# A nanobody against the ATP synthase epsilon chain

The target was the epsilon chain of ATP synthase from Planctomycetota, a small subunit of the enzyme's central stalk. The site lay mostly on beta strands and an adjoining loop, where hydrophobic side chains sat among polar and charged ones.

Target sequence: MADLRLVLVTPEKTLFDRPVASLQVPLFDGGAGVYPGRAPLVGRLGAGVLRLRGAGGESESYFIDGGFVQVKGPVVSVLTNSAVECGQISRRVAQQQLSAVLAERAALDEEYRSKARRIETARRRLQAAGRE

Starting nanobody (VHH): QVQLVESGGGLVQPGGSLRLSCVASGFTSSGTYSNWFRQAPGKEREFVAGVFSIENAKYYADSVKGRFTVSRDDAKNTVYLQMNSLKPEDTGVYYCKRLVLTTGKELWGQGTQVTVSS

Computed backbone of the complex, before any changes:
Amino acid sequence: MADLRLVLVTPEKTLFDRPVASLQVPLFDGGAGVYPGRAPLVGRLGAGVLRLRGAGGESESYFIDGGFVQVKGPVVSVLTNSAVECGQISRRVAQQQLSAVLAERAALDEEYRSKARRIETARRRLQAAGRE
Amino acid sequence: QVQLVESGGGLVQPGGSLRLSCVASGFTSSGTYSNWFRQAPGKEREFVAGVFSIENAKYYADSVKGRFTVSRDDAKNTVYLQMNSLKPEDTGVYYCKRLVLTTGKELWGQGTQVTVSS
């Protein structure tokens, strides 16, 4: 099997289904590479950059927001809440979003935990912005 | 040949309930993401709910959250949509869709009509 096949899905639709040479996925506990011949894997995704490499060496990067990845044979399926090409993320808008989350009030334990997760997502989105 | 068949639609009064079923024939149910969509007259098809076979993760449109429940029965190769507290705006043709992860293929049913009217 020369290539992998990435099926990238949000709850509402399949965003794309295409061949790729390799992937870098943002697992909840750290990034992982996926190459042809990798053993079956089911993993929980964090917020971070999904990086694709094509057979000709081309690279694309998407910021994704949590979800799940499944590797089964040559097929890599990613279900995520959202995916945005990193070049489409406005650094200014990402900074404004981070500032807004930081300014939110949290009074209950679950509100603090939710805010902490949203801060981390916003920070990582800002870090991904402006990568062309 | 693999087909999806929806059933359970009908006419119901506001506040009522219906349970839709989506039976898949011709394959086993492992490794799928299943969705419900609906289409009201004159509108585009919209997402309603979905269930991912891994971790049994469930997703809902905001308009139905708290009222609708999606579920699976793998032994029967069936996905359900329990619709409670129905409103006239829930009227439309309900379609099931299934993404088969091993092939990447999307399968669609023919739809079942749901009408919520007094």

Numbering runs sequentially along each chain and follows no antibody scheme. The structures and binding effects were all computed rather than measured, and could be mistaken.

In the starting model, the target's loop residue P11 was surrounded by the binder's Y33, F47 and Y59, and its backbone was hydrogen-bonded to the binder's Y33 and N35. CDR2 covered target F68, Q70 and L79, while CDR3 ran past target R5, V9, T14 and S77. Each trial edited the best design so far, called the baseline.

## 1. S30D/G104S

With S30D/G104S, the binder's predicted affinity climbed. In CDR3, G104 had only brushed target R5, V7 and D17, whereas serine rested against D17 and hydrogen-bonded to it, as suits a small hydroxyl beside a carboxylate. In CDR1, S30 had no steady partner, and aspartate came just within reach of target K72. Either edit could have outweighed the loss of binder T103's backbone hydrogen bond to target R5. Both were carried forward.

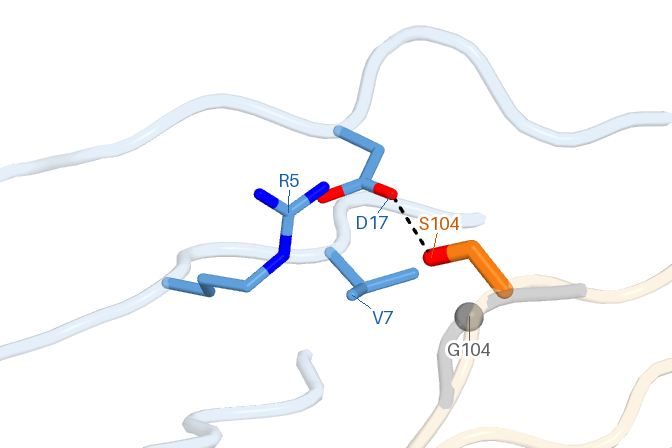
G104S beside target R5, V7 and D17, with the old side chain in gray, the new one in orange and target residues in blue. These views use one predicted model apiece and draw its polar contacts as dashes; the text follows the consensus of the predictions, so the two can differ.

## 2. L101V

The predicted effect of L101V was a decrease in binding. This CDR3 residue lay against target S77 before and after, so the contacts did not explain the loss. The shorter, beta-branched valine may have filled the space less well. The baseline kept leucine.

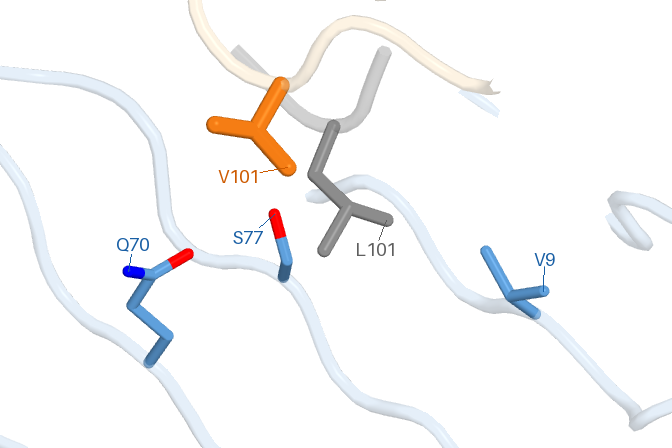
L101V with target V9, Q70 and S77.

## 3. L101K/E106R

The L101K/E106R variant lost a great deal of predicted affinity. In the baseline's CDR3, L101 had leaned on target S77 and E106 had hydrogen-bonded to target T14. The variant could not be placed reliably, leaving no new contacts to interpret. Added positive charge may have been unwelcome on a surface bearing R5, K13 and K72, but the edits could not be judged separately. Neither was kept.

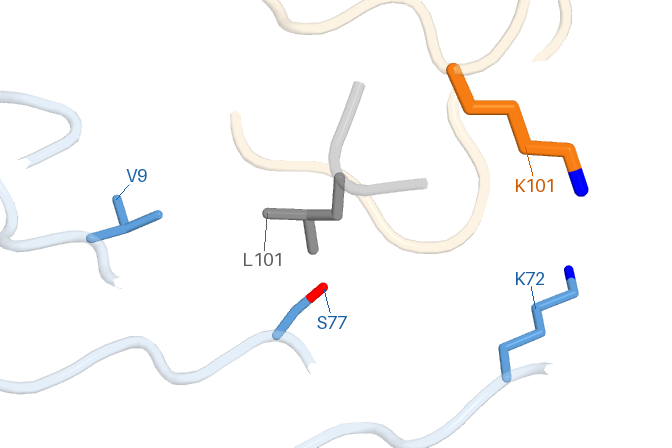
L101K laid onto the baseline's pose, with target V9, K72 and S77.

## 4. Y33N

When Y33N was made, modelled affinity fell sharply. The CDR1 tyrosine had packed against target V9, P11 and L79 while hydrogen-bonding to the P11 backbone. With asparagine, no trustworthy pose emerged. Asparagine can donate hydrogen bonds, but it probably lacked the reach and nonpolar surface to stand in for the ring. Tyrosine stayed.

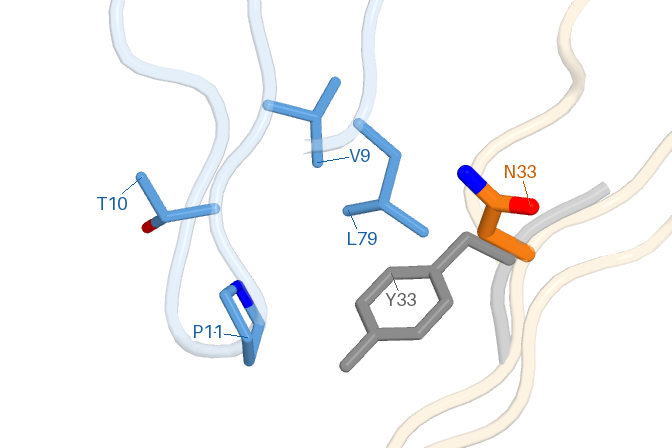
Y33N superimposed on the baseline's pose, with target V9, T10, P11 and L79.

## 5. D30Y/E106N

For D30Y/E106N, the computed change in binding was a large decrease. Tyrosine at CDR1 position 30 gave up the light touch on target K72 and found no lasting replacement. In CDR3, N106 only grazed target T14, where glutamate had made a hydrogen bond, and S104 no longer packed against target D17. Each edit removed a negative charge and weakened a polar contact, so either could have contributed. The baseline was unchanged.

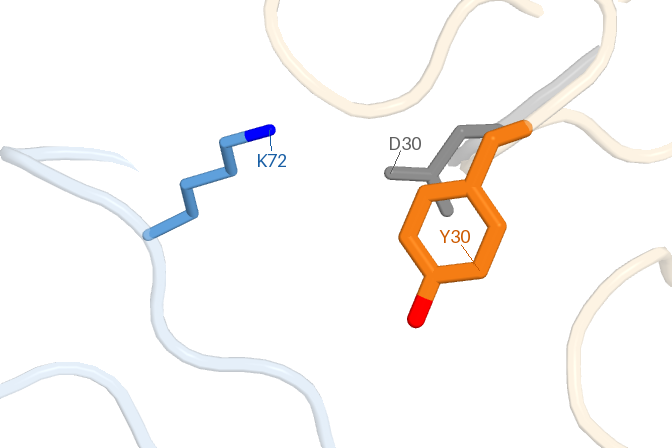
D30Y with target K72.

## 6. F52I/Y59L

The F52I/Y59L variant was predicted to lose much of its affinity. These CDR2 rings had shared target L79, with F52 also meeting target F68 and Y59 meeting target P11. The variant's placement was too uncertain to assign contacts. Both replacements were hydrophobic, which suggested that oiliness alone was insufficient at one or both positions. The pair was discarded.

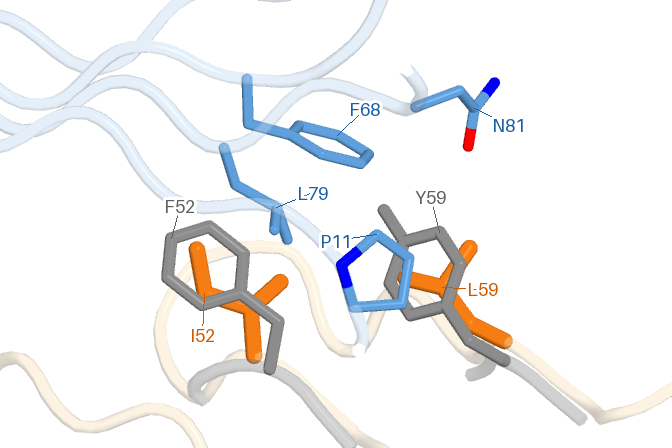
Y59L and F52I with target P11, F68, L79 and N81.

## 7. T102S

With T102S, predicted affinity was roughly preserved. The CDR3 threonine had skimmed target K72 and V75. Serine did the same and also brushed target Q70, while binder I54 lost its packing against that glutamine. Threonine's methyl group apparently mattered little here. Without a clear gain, the edit was not carried forward.

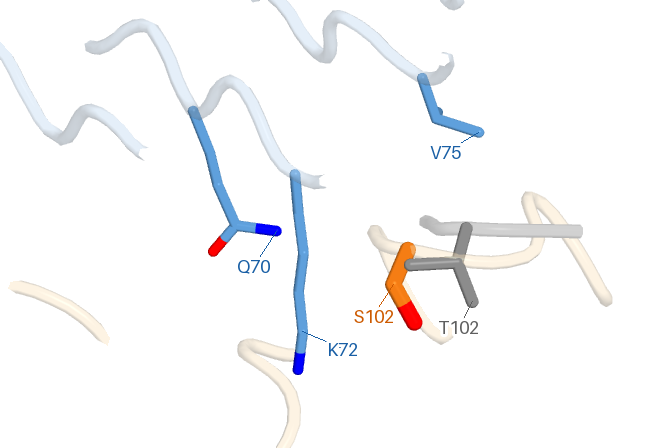
T102S near target Q70, K72 and V75.

## 8. E55G/T102E

Computed binding showed essentially no change for E55G/T102E. Glutamate at CDR3 position 102 turned a glancing contact with target K72 into a salt bridge, while glycine in CDR2 surrendered most of E55's packing against target F68. A gain and a loss may have cancelled, or both may have been small, since exposed salt bridges often contribute little. Neither edit was retained.

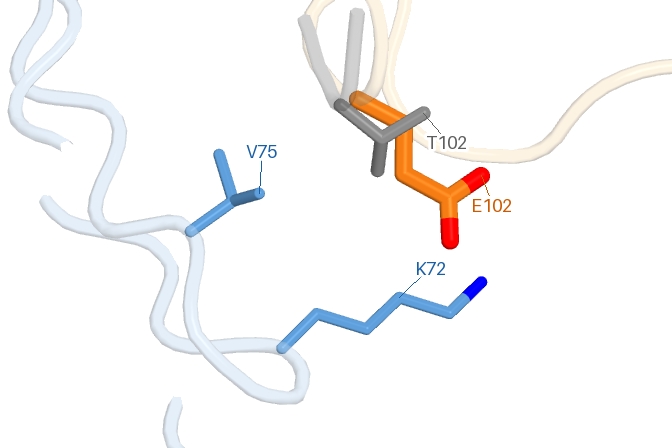
T102E with target K72 and V75.

## 9. F52W/L101M

The F52W/L101M variant gained predicted affinity. In CDR2, tryptophan kept phenylalanine's contacts with target F68 and L79 and extended to Q70 and S77. In CDR3, the longer, more flexible methionine stayed against target S77 and also reached V9. Fuller coverage of the strands was a plausible reason, although neither edit was tested alone. Both entered the baseline.

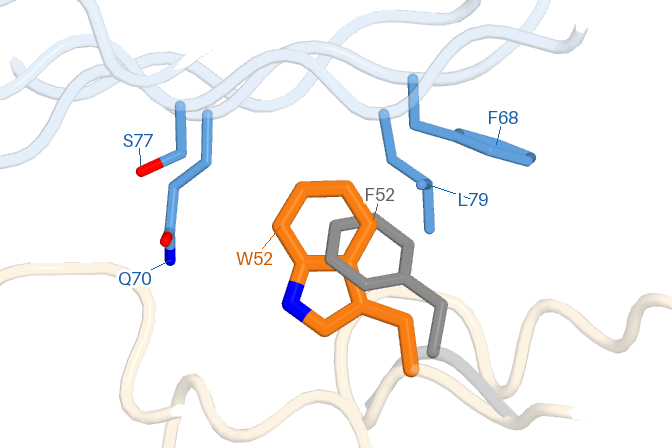
F52W with target F68, Q70, S77 and L79.

## 10. Y59R/S104T

When Y59R/S104T was introduced, expected affinity dropped steeply. Arginine in CDR2 still met target P11 and added a hydrogen bond to N81, but lost tyrosine's packing against L79. Threonine in CDR3 preserved serine's interactions with target D17 and added packing against V7. The contacts alone hardly accounted for so large a fall. Putting a charge in place of the ring beside L79 was a reasonable suspect, but threonine could not be cleared. Both edits were dropped.

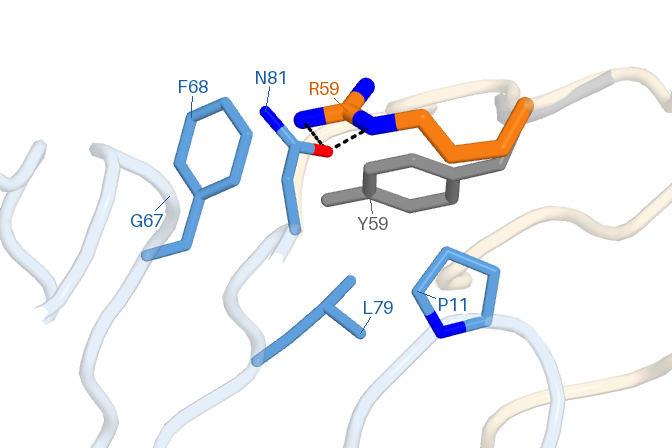
Y59R among target P11, G67, F68, L79 and N81.

## 11. Y59N

For Y59N, the modelled change in binding was a decrease. Asparagine, like arginine, stayed against target P11 but let go of L79. Binder Y33 also lost its hydrogen bond to the target's P11 backbone. This single edit suggested that the CDR2 tyrosine both covered L79 and helped seat its neighbour against the loop. The baseline kept Y59.

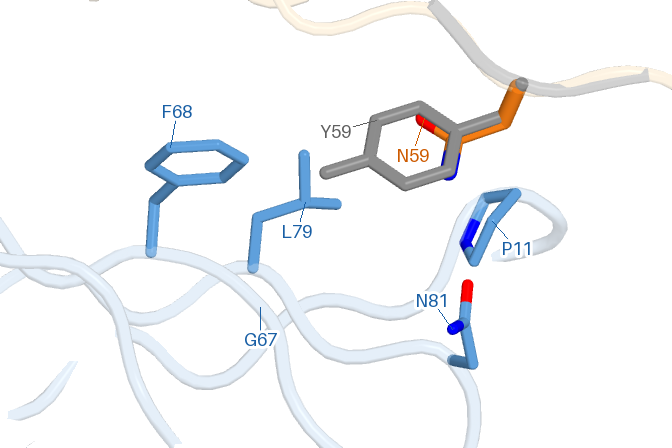
Y59N with target P11, G67, F68, L79 and N81.

## 12. G31N

The G31N variant picked up affinity in the prediction. The CDR1 glycine had made no persistent contact, whereas asparagine hydrogen-bonded to target Q70 and S77. An amide can both donate and accept, which probably suited these polar residues well enough to offset binder W52's lost packing against Q70. The edit joined the baseline.

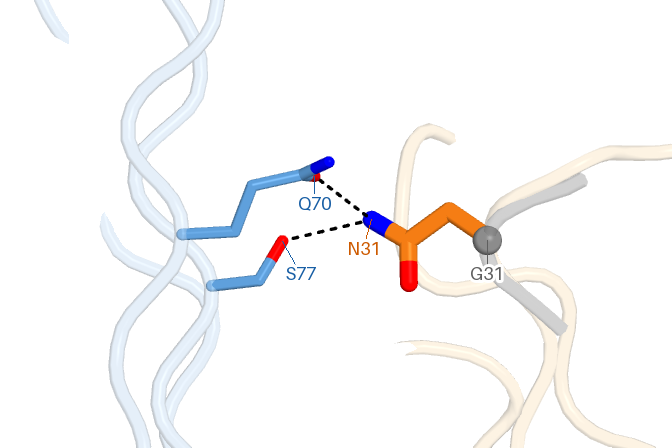
G31N with target Q70 and S77.

## 13. S104D

With S104D, predicted affinity declined. The CDR3 residue still lay against target D17, but serine's hydrogen bond gave way to a close approach between negative charges. Repulsion and the loss of a donor were the likely costs. Serine was retained.

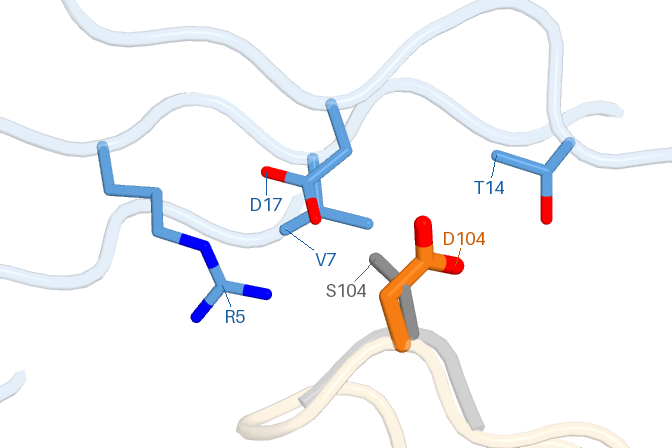
S104D beside target R5, V7, T14 and D17.

## 14. Y33I

The computed result of Y33I was a large decrease in binding. Isoleucine in CDR1 settled against target V9, abandoning tyrosine's packing with P11 and L79 and its hydrogen bond to the P11 backbone. Binder W52 gained contacts with target V69 and Q70, and binder M101 with target V7, but these did not compensate. Together with Y33N, this suggested that the position needed both a broad ring and a far-reaching donor. The edit was rejected.

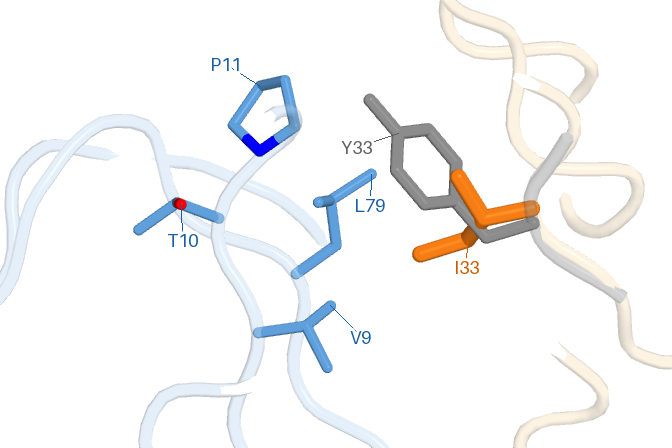
Y33I with target V9, T10, P11 and L79.

## 15. W52I/E106S

The W52I/E106S variant suffered a heavy loss of predicted affinity. Isoleucine in CDR2 held on to target F68 and L79 but no longer reached S77. In CDR3, E106 had by then only a faint contact with target T14, and serine had no stable partner. Elsewhere, binder N31 lost its hydrogen bond to target S77, and binder I54 and E55 lost their packing against target Q70 and V42 respectively, although binder M101 gained a backbone hydrogen bond to S77. Removing the large ring may have loosened its neighbours, but its effect was not isolated. Neither edit was kept.

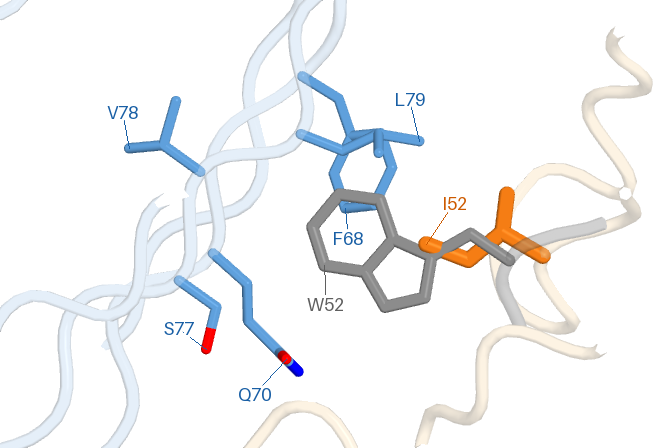
W52I with target F68, Q70, S77, V78 and L79.

## The best design

The best design was the baseline from trial 12, carrying S30D/G31N/F52W/L101M/G104S. It was predicted to bind far better than the starting nanobody, and its interface was modelled with confidence.

Final sequence: QVQLVESGGGLVQPGGSLRLSCVASGFTSDNTYSNWFRQAPGKEREFVAGVWSIENAKYYADSVKGRFTVSRDDAKNTVYLQMNSLKPEDTGVYYCKRLVMTTSKELWGQGTQVTVSS

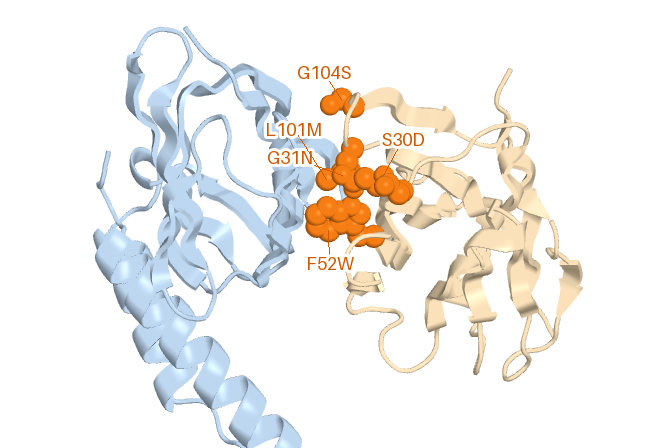
The whole final complex, with the target in pale blue, the binder in pale orange and side chains that differ from the start as orange spheres.

## What this target wants from a binder

The predictions favored an aromatic core over target P11, F68 and L79. Tyrosine at binder positions 33 and 59 had the clearest support: each spanned P11 and L79, and Y33 also joined binder N35 in hydrogen-bonding to the loop backbone. Tryptophan at binder position 52 and methionine at 101 were favored as a pair, extending coverage across target S77 and V9.

Around that core, the models favored short, well-matched polar side chains on the binder: asparagine at 31 for target Q70 and S77, serine at 104 for target D17, and aspartate at 30, which formed a salt bridge with target K72 in the final model. The last two arrived together, so their shares of the gain were uncertain. Binder positions 55 and 102 tolerated the edits tried.

The predictions argued against replacing the binder's core rings with aliphatic or polar side chains, shortening position 101 to valine, or setting an acid opposite target D17. Every variant that replaced binder E106 also fared badly, though always alongside another edit, so keeping that glutamate was the cautious choice.